Biochemist: The target is a LytTR family transcriptional regulator from Cytophagales.

Target sequence: MSTASTASSARANAEELQNLRLYQREVGQQSFPVANLVFLQSETNYTWLYWQDGKRMLMPRTLKFYEPKLPKQHFFRLHRNCVVNARYIVAIEREQGGIFVVLTTGERLAISRRRWTAVKQFIHQYKLSMAN

Starting minibinder sequence: QQEEDEEHDKELKAMRKSLRKKFVKEGLAKGKSKEEIRKALRALLEEVLKFNLGPNADKEEIEEILEEEEKLFEKEYEKNQ

The two are predicted to dock like this:
């Protein structure tokens, strides 16, 4: 019984310590903690990475390149152009213009109508998993 | 490292070209002035260069690239008139 609990905790900790490898000129691949990554957004064939300290980076890789490298426990695709770290979600707001996920950093990310049910289910399940 | 840097430089140049074309096309479609488009693109490219050129890139290196990008912006803007 304790072995299963220990293994589950170890897996969760490893995912929180996971790094994203990003190339920079002269220094090569550098590691950036995925826990600090707030959301990713497509820019044509490239990807904006938005970090918790307010910085952003545009990488010469697609969102499809990055998405498989992210822990699925924490990262959720809001729509074809955006992946969010659920750790940073504080609210969902409904307005005349649509439905938005509100982040701790102040950003508001649109949710597609087709994705609304899945987003609700993900956020609900995420909150249940983090309560333990 | 040198070979990876060269490939990275080519990818960055392609990315800057893509952004330049997008900003001019979309800015014109939205009725933005030339100066508005130029300033928005320059600010974006400066942000891109600060990360992708790595921690050892100085202000002069970044400014040289931005100056070249200004010339390319002029050509792209004129091409869309």
């Amino acid at each position: 019984m304790s072995t299963a609990s220990t293994a589950s905790s170890a897996r969760a900790n490893a995912e929180e310590l996971q790094n994203l490898r990003l190339y920079q000129r002269e220094v090569g691949q550098q590691s950036f903690p995925v826990a600090n990554l707030v959301f990713l957004q497509s820019e044509t064939n490239y990807t904006w990475l938005y970090w918790q300290d307010g910085k952003r980076m545009l990488m010469p890789r697609t969102l499809k390149f990055y998405e498989p490298k992210l822990p699925k426990q924490h990262f959720f695709r809001l729509h074809r152009n955006c992946v969010v770290n659920a750790r940073y979600i504080v609210a969902i707001e409904r307005e005349q213009g649509g439905i938005f996920v509100v982040l701790t950093t102040g950003e508001r990310l649109a949710i597609s109508r087709r994705r609304w049910t899945a987003v609700k289910q993900f956020i609900h399940q995420y909150k249940l998993s983090m309560a333990n | 490292q040198q070979e990876e840097d060269e490939e990275h430089d080519k990818e960055l140049k392609a990315m800057r070209k893509s952004l330049r074309k997008k900003f001019v096309k979309e800015g014109l479609a939205k009725g933005k002035s030339k100066e508005e488009i130029r300033k928005a693109l320059r600010a974006l490219l400066e942000e891109v260069l600060k990360f992708n050129l790595g921690p050892n890139a100085d202000k002069e290196e970044i400014e040289e690239i931005l100056e070249e990008e200004e010339k390319l912006f002029e050509k792209e803007y004129e091409k869309n008139q």

Structural biologist: Every structure and binding outcome here is computed, and none is measured.

Biochemist: Give me a call on the binder mutant His8Gln + Ser18Asp: keep, cut, or indifferent?

Structural biologist: Indifferent; predicted binding is flat. In helix 1, Gln8 retains histidine's contact with target Tyr23 but loses Arg25. Asp18 still rests against target Tyr46 and adds a hydrogen bond to it. Gain and loss may cancel. The starting design remains the parent, meaning the best design so far.

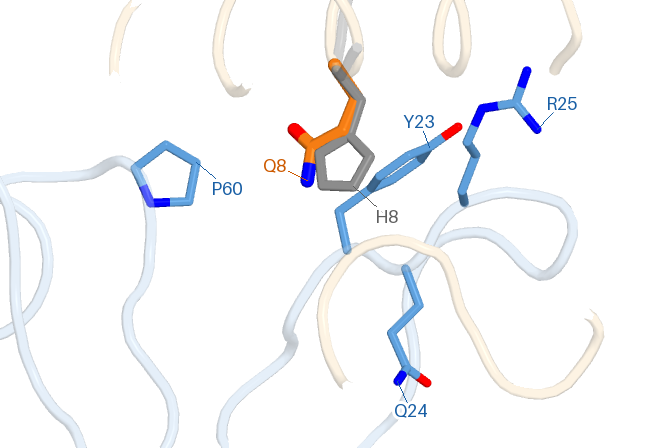
His8Gln near target Tyr23, Arg25 and Pro60, with the old side chain gray, the new one orange and target residues blue. In every panel, a dashed line is a polar contact in that particular model; the text counts only contacts that most of the models share.

Biochemist: Evaluate the effect of Ala14Pro on affinity.

Structural biologist: Predicted affinity decreases. Either residue only grazes target Tyr46, so the contacts don't explain it. Proline lacks the backbone hydrogen that a helix uses for bonding, and may distort helix 1. Ala14 stays.

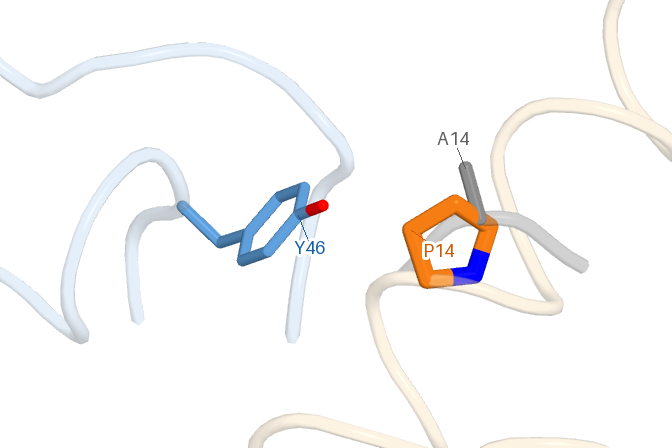
Ala14Pro beside target Tyr46.

Biochemist: Is Glu11Asp predicted to bind better or worse than the parent?

Structural biologist: It is predicted to bind better. Like the glutamate, Asp11 in helix 1 lies against target Pro60 and forms a salt bridge with Arg61. Elsewhere, binder Leu44 gains contact with target Leu58, while binder Phe51 loses target Leu22. A shorter side chain with the same charge may let the binder settle differently. This mutant becomes the parent.

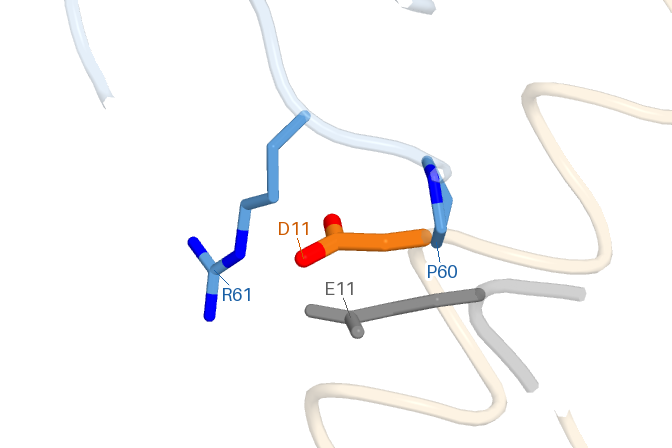
Glu11Asp with target Pro60 and Arg61.

Biochemist: Briefly, what is the expected effect of Leu53Tyr?

Structural biologist: It is expected to make little difference. In helix 2, tyrosine leans on target Arg25, which leucine hardly reaches. Aromatic rings suit arginine's flat charged group, but binder Met15 and Leu44 lose target Met59 and Leu58 respectively, perhaps offsetting that. The parent stands.

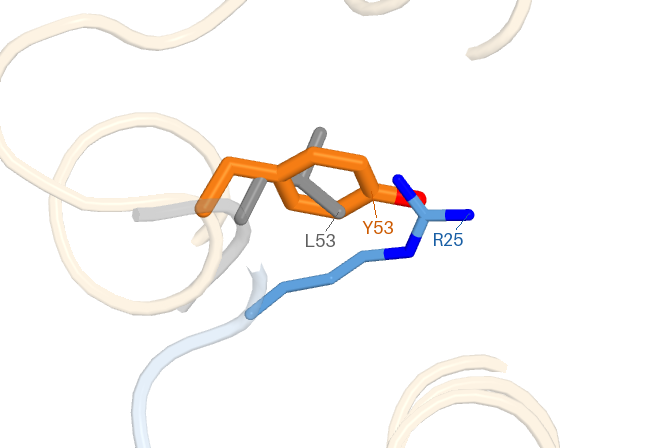
Leu53Tyr beside target Arg25.

Biochemist: Keep, cut, or indifferent on Ser18Thr + Val48Met?

Structural biologist: Indifferent; modelled binding is about level. Thr18 preserves serine's hydroxyl, its hydrogen bond to target Asn45 and its contact with Tyr46. In helix 2, Met48 covers target Leu58 as valine does. Both seem to do the old jobs, and neither is carried forward.

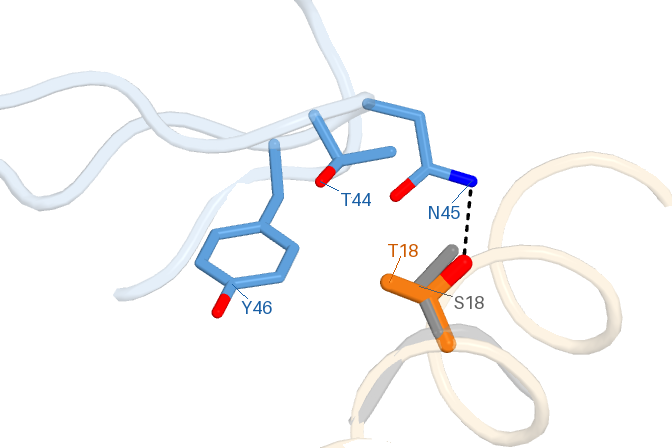
Ser18Thr with target Thr44, Asn45 and Tyr46.

Biochemist: How does Lys22Ser affect affinity?

Structural biologist: Computed affinity falls. Lys22 in helix 1 lies along target Glu43 and forms a salt bridge with it. Serine, short and uncharged, makes no lasting contact with the target, which probably explains the drop. Lysine stays.

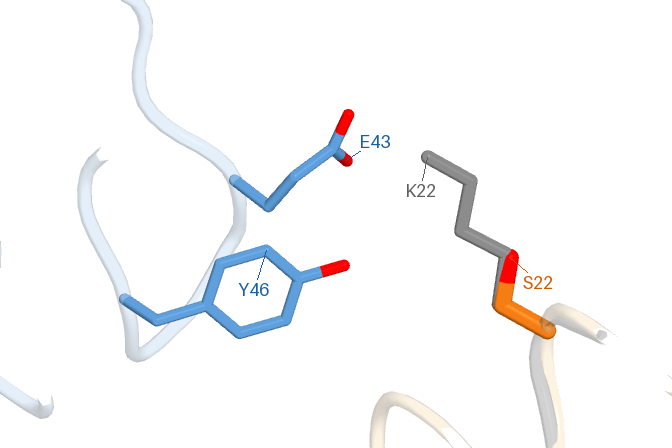
Lys22Ser with target Glu43 and Tyr46.

Biochemist: What would one anticipate for Phe51Ser against the parent?

Structural biologist: The prediction is weaker binding. From helix 2, Phe51 nestles among target Gln24, Phe32, Met57 and Met59. Serine keeps the backbone hydrogen bond to Gln24 but packs only against Met57, likely leaving this mostly hydrophobic pocket underfilled. Binder Gln1 and Asp5 also lose hydrogen bonds to the backbone of target Glu26. The mutation is dropped.

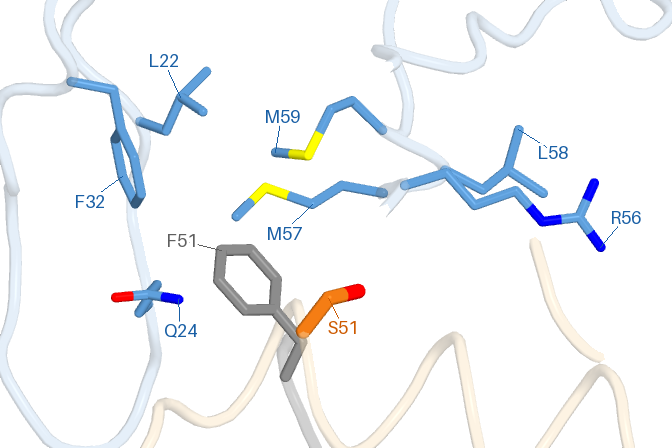
Phe51Ser among target Gln24, Phe32, Met57 and Met59.

Biochemist: I need a short answer on Leu44Gln + Phe51Tyr: what is expected?

Structural biologist: It is expected to diminish binding greatly. In helix 2, Gln44 holds on to target Trp48 but loses Leu58, while Tyr51 keeps phenylalanine's contacts. Both mutations bring polar groups to hydrophobic surfaces, where shedding water may be costly. Their shares can't be separated, and neither is kept.

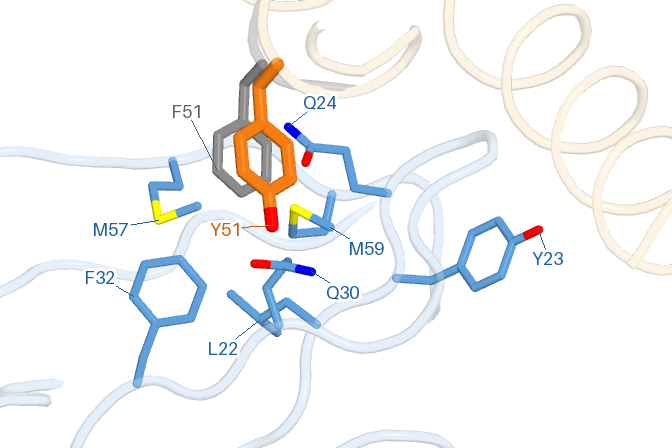
Phe51Tyr among target Gln24, Phe32, Met57 and Met59.

Biochemist: Your call on Lys22Leu: keep, cut, or indifferent?

Structural biologist: Cut; predicted binding worsens. Leucine gives up the salt bridge to target Glu43 and merely brushes Tyr46. Since small polar and larger hydrophobic replacements both fall short, lysine's charge and reach probably matter.

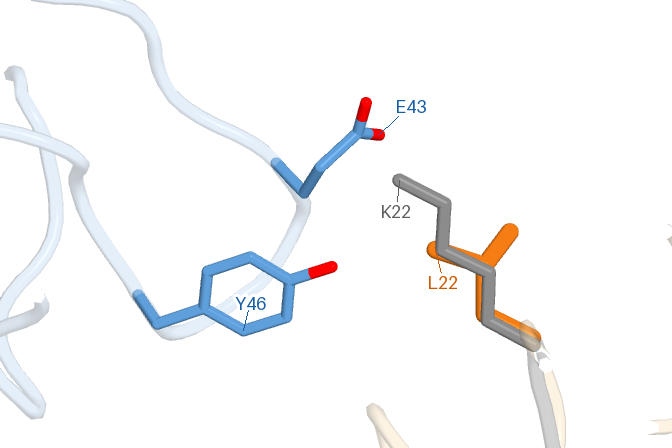
Lys22Leu with target Glu43 and Tyr46.

Biochemist: Evaluate Asp5Asn + Leu44Glu for affinity.

Structural biologist: Predicted affinity drops sharply. In helix 1, Asn5 keeps the side-chain hydrogen bond to target Tyr23, but loses the backbone one and the bond to target Glu26. Glu44 loses target Leu58 and pairs with target Arg56, whose salt bridge to binder Glu47 disappears. That seems to trade one salt bridge for another while putting charge beside target Trp48. Either mutation could be responsible, and both are discarded.

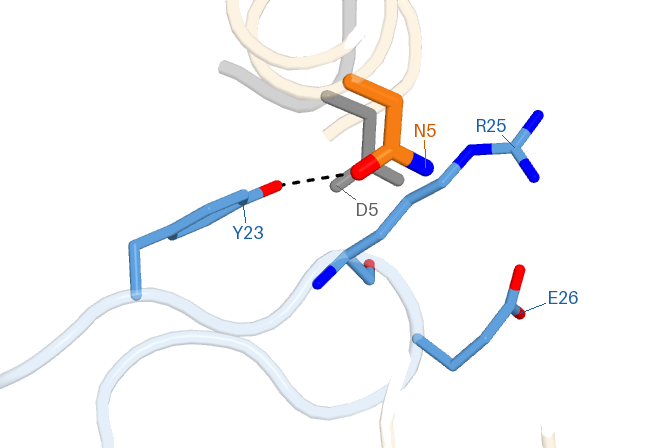
Asp5Asn with target Tyr23, Arg25 and Glu26.

Biochemist: Is Leu19Met expected to bind differently from the parent?

Structural biologist: Yes, weaker binding is predicted. Both residues reach from helix 1 to target Tyr46 and Leu58, but binder Met15 now loses target Met59, and binder Leu44 loses Leu58. Those losses also accompany the neutral Leu53Tyr, so they are an incomplete explanation. Branched leucine may fit better than flexible methionine, and it stays.

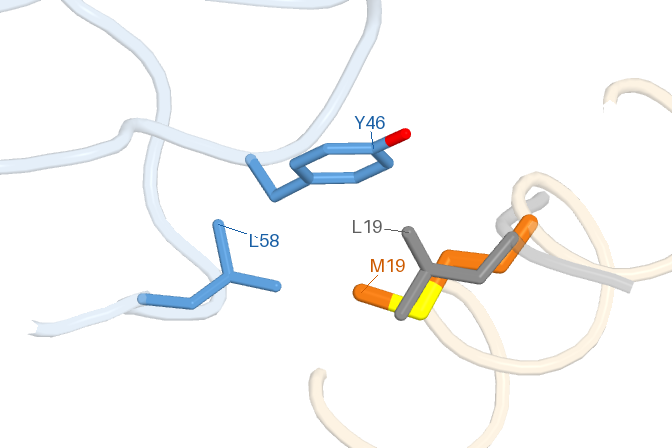
Leu19Met with target Tyr46 and Leu58.

Biochemist: In short, what should I expect from His8Trp + Met15Ile?

Structural biologist: Expect essentially unchanged binding. In helix 1, the larger Trp8 adds target Arg25 and Met59 to histidine's Tyr23 and Pro60. Ile15 retains target Tyr46, Leu58 and Pro60 but no longer reaches Met59, and binder Ala14, Ser18 and Leu44 also lose contacts. The changes may balance, and the parent stands.

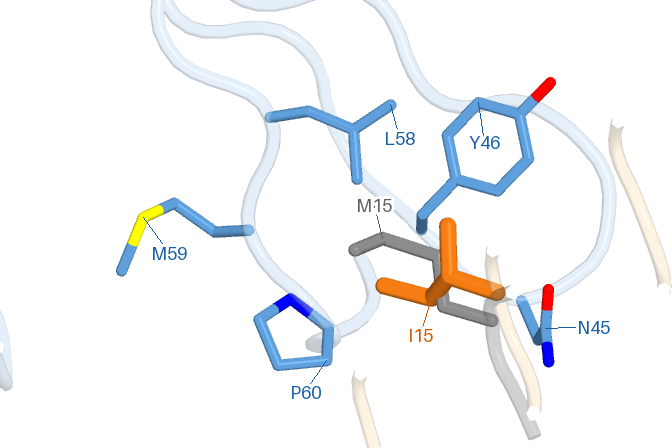
Met15Ile with target Tyr46, Leu58, Met59 and Pro60.

Biochemist: Glu4Asp + Asp9Met: keep, cut, or indifferent?

Structural biologist: Keep; predicted binding improves. Early in helix 1, Asp4 touches target Tyr23 as glutamate does. Met9 replaces a salt bridge to target Arg25 with packing, and binder His8 also gains contact with that arginine. Covering arginine's hydrocarbon stretch may be worth more than an exposed charge pair, though neither mutation appears alone. Both join Glu11Asp in the new parent.

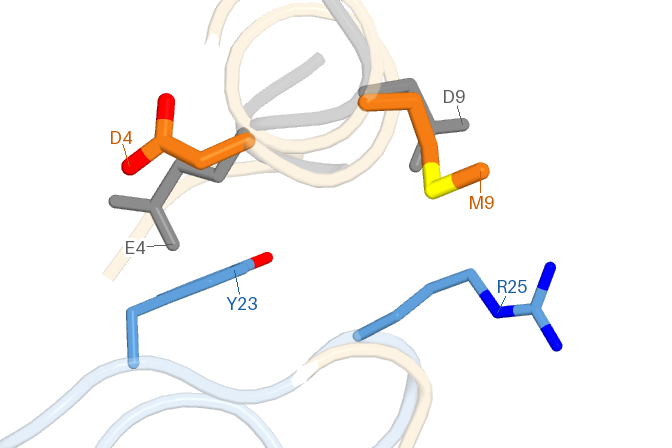
Glu4Asp + Asp9Met with target Tyr23 and Arg25.

Biochemist: Assess what Ala14Val + Glu64Gln does to affinity.

Structural biologist: There is no discernible effect on computed affinity. Ala14's backbone hydrogen bond to target Asn45 gives way to a glancing contact from valine. Position 64, in helix 3, has no stable target contact with either side chain. Neither mutation is adopted.

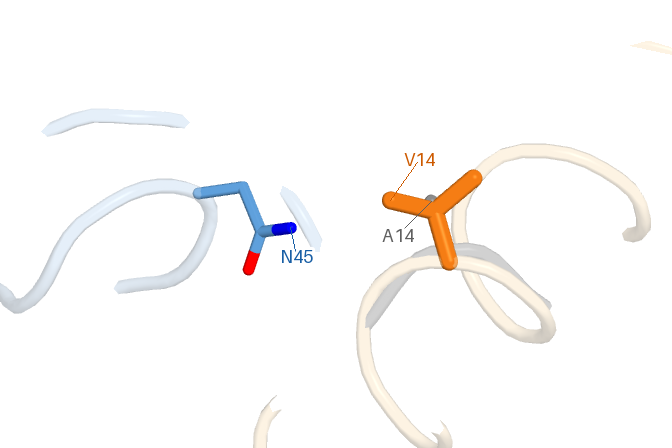
Ala14Val beside target Asn45.

Biochemist: How would one expect Phe51Val to compare with the parent?

Structural biologist: One would expect weaker binding. Valine retains target Met57 and the backbone hydrogen bond to Gln24, but loses the ring's packing against Gln24, Phe32 and Met59. Binder Asp5 and His8 lose contacts too. Taken with serine, this suggests that the pocket needs bulk as well as hydrophobicity. Phe51 stays.

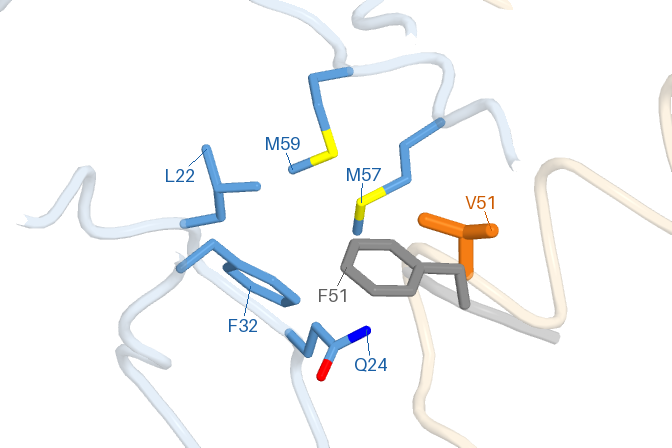
Phe51Val among target Gln24, Phe32, Met57 and Met59.

Biochemist: What is the expected effect of Leu12Trp + Ala14Asn, in brief?

Structural biologist: It is expected to diminish binding. In helix 1, Trp12 lies on target Met59 and Pro60, whereas leucine only skims Pro60. However, Asn14 loses the backbone hydrogen bond to target Asn45, and binder Asp5 loses target Arg25, Glu26 and its backbone bond to Tyr23. The bulky ring may displace the helix, but either mutation could contribute. Neither is kept.

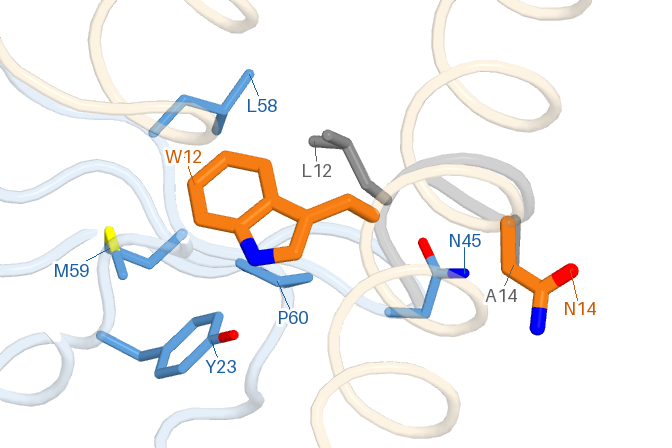
Leu12Trp + Ala14Asn with target Asn45, Met59 and Pro60.

Biochemist: Which design is best overall?

Structural biologist: Glu4Asp + Asp9Met + Glu11Asp, which is predicted to bind far better than the starting design.

Final sequence: QQEDDEEHMKDLKAMRKSLRKKFVKEGLAKGKSKEEIRKALRALLEEVLKFNLGPNADKEEIEEILEEEEKLFEKEYEKNQ

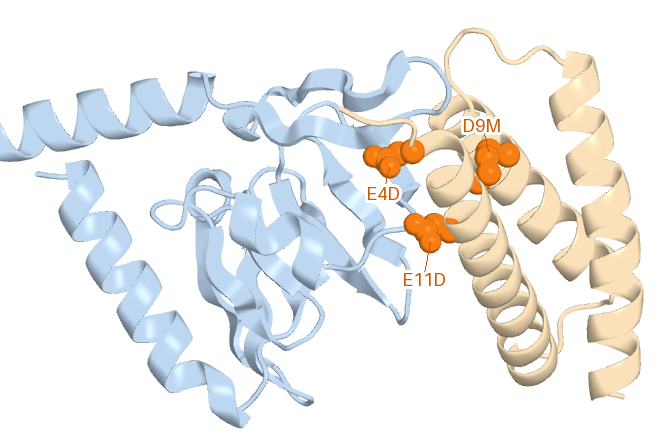
The final complex, with the target pale blue, the binder pale orange and the side chains of Glu4Asp + Asp9Met + Glu11Asp as orange spheres.

Biochemist: What does this target want from a binder?

Structural biologist: The predictions favor two helices laying hydrophobic side chains across the target's strands. Binder position 51 suits phenylalanine, set among target Gln24, Phe32, Met57 and Met59. Binder Met15 and Leu19 cover target Tyr46 and Leu58, while binder Leu44 meets Trp48 and binder Val48 meets Leu58.

Around that core, they favor polar partners: binder Lys22 for target Glu43, binder Glu47 for target Arg56, and hydrogen bonds from binder Asp5 and Asn52, although positions 47 and 52 are never varied. They prefer the shorter acid at 11, beside target Pro60, even though its salt bridge to Arg61 does not persist in the final model. They also favor Asp4 and Met9 together, against target Tyr23 and Arg25.

They argue against shrinking binder Phe51, removing Lys22's charge, and placing proline at 14 or methionine at 19. Polar residues at 44, tyrosine at 51, asparagine at 5 or 14 and tryptophan at 12 are also suspect, but that evidence comes only from paired mutations.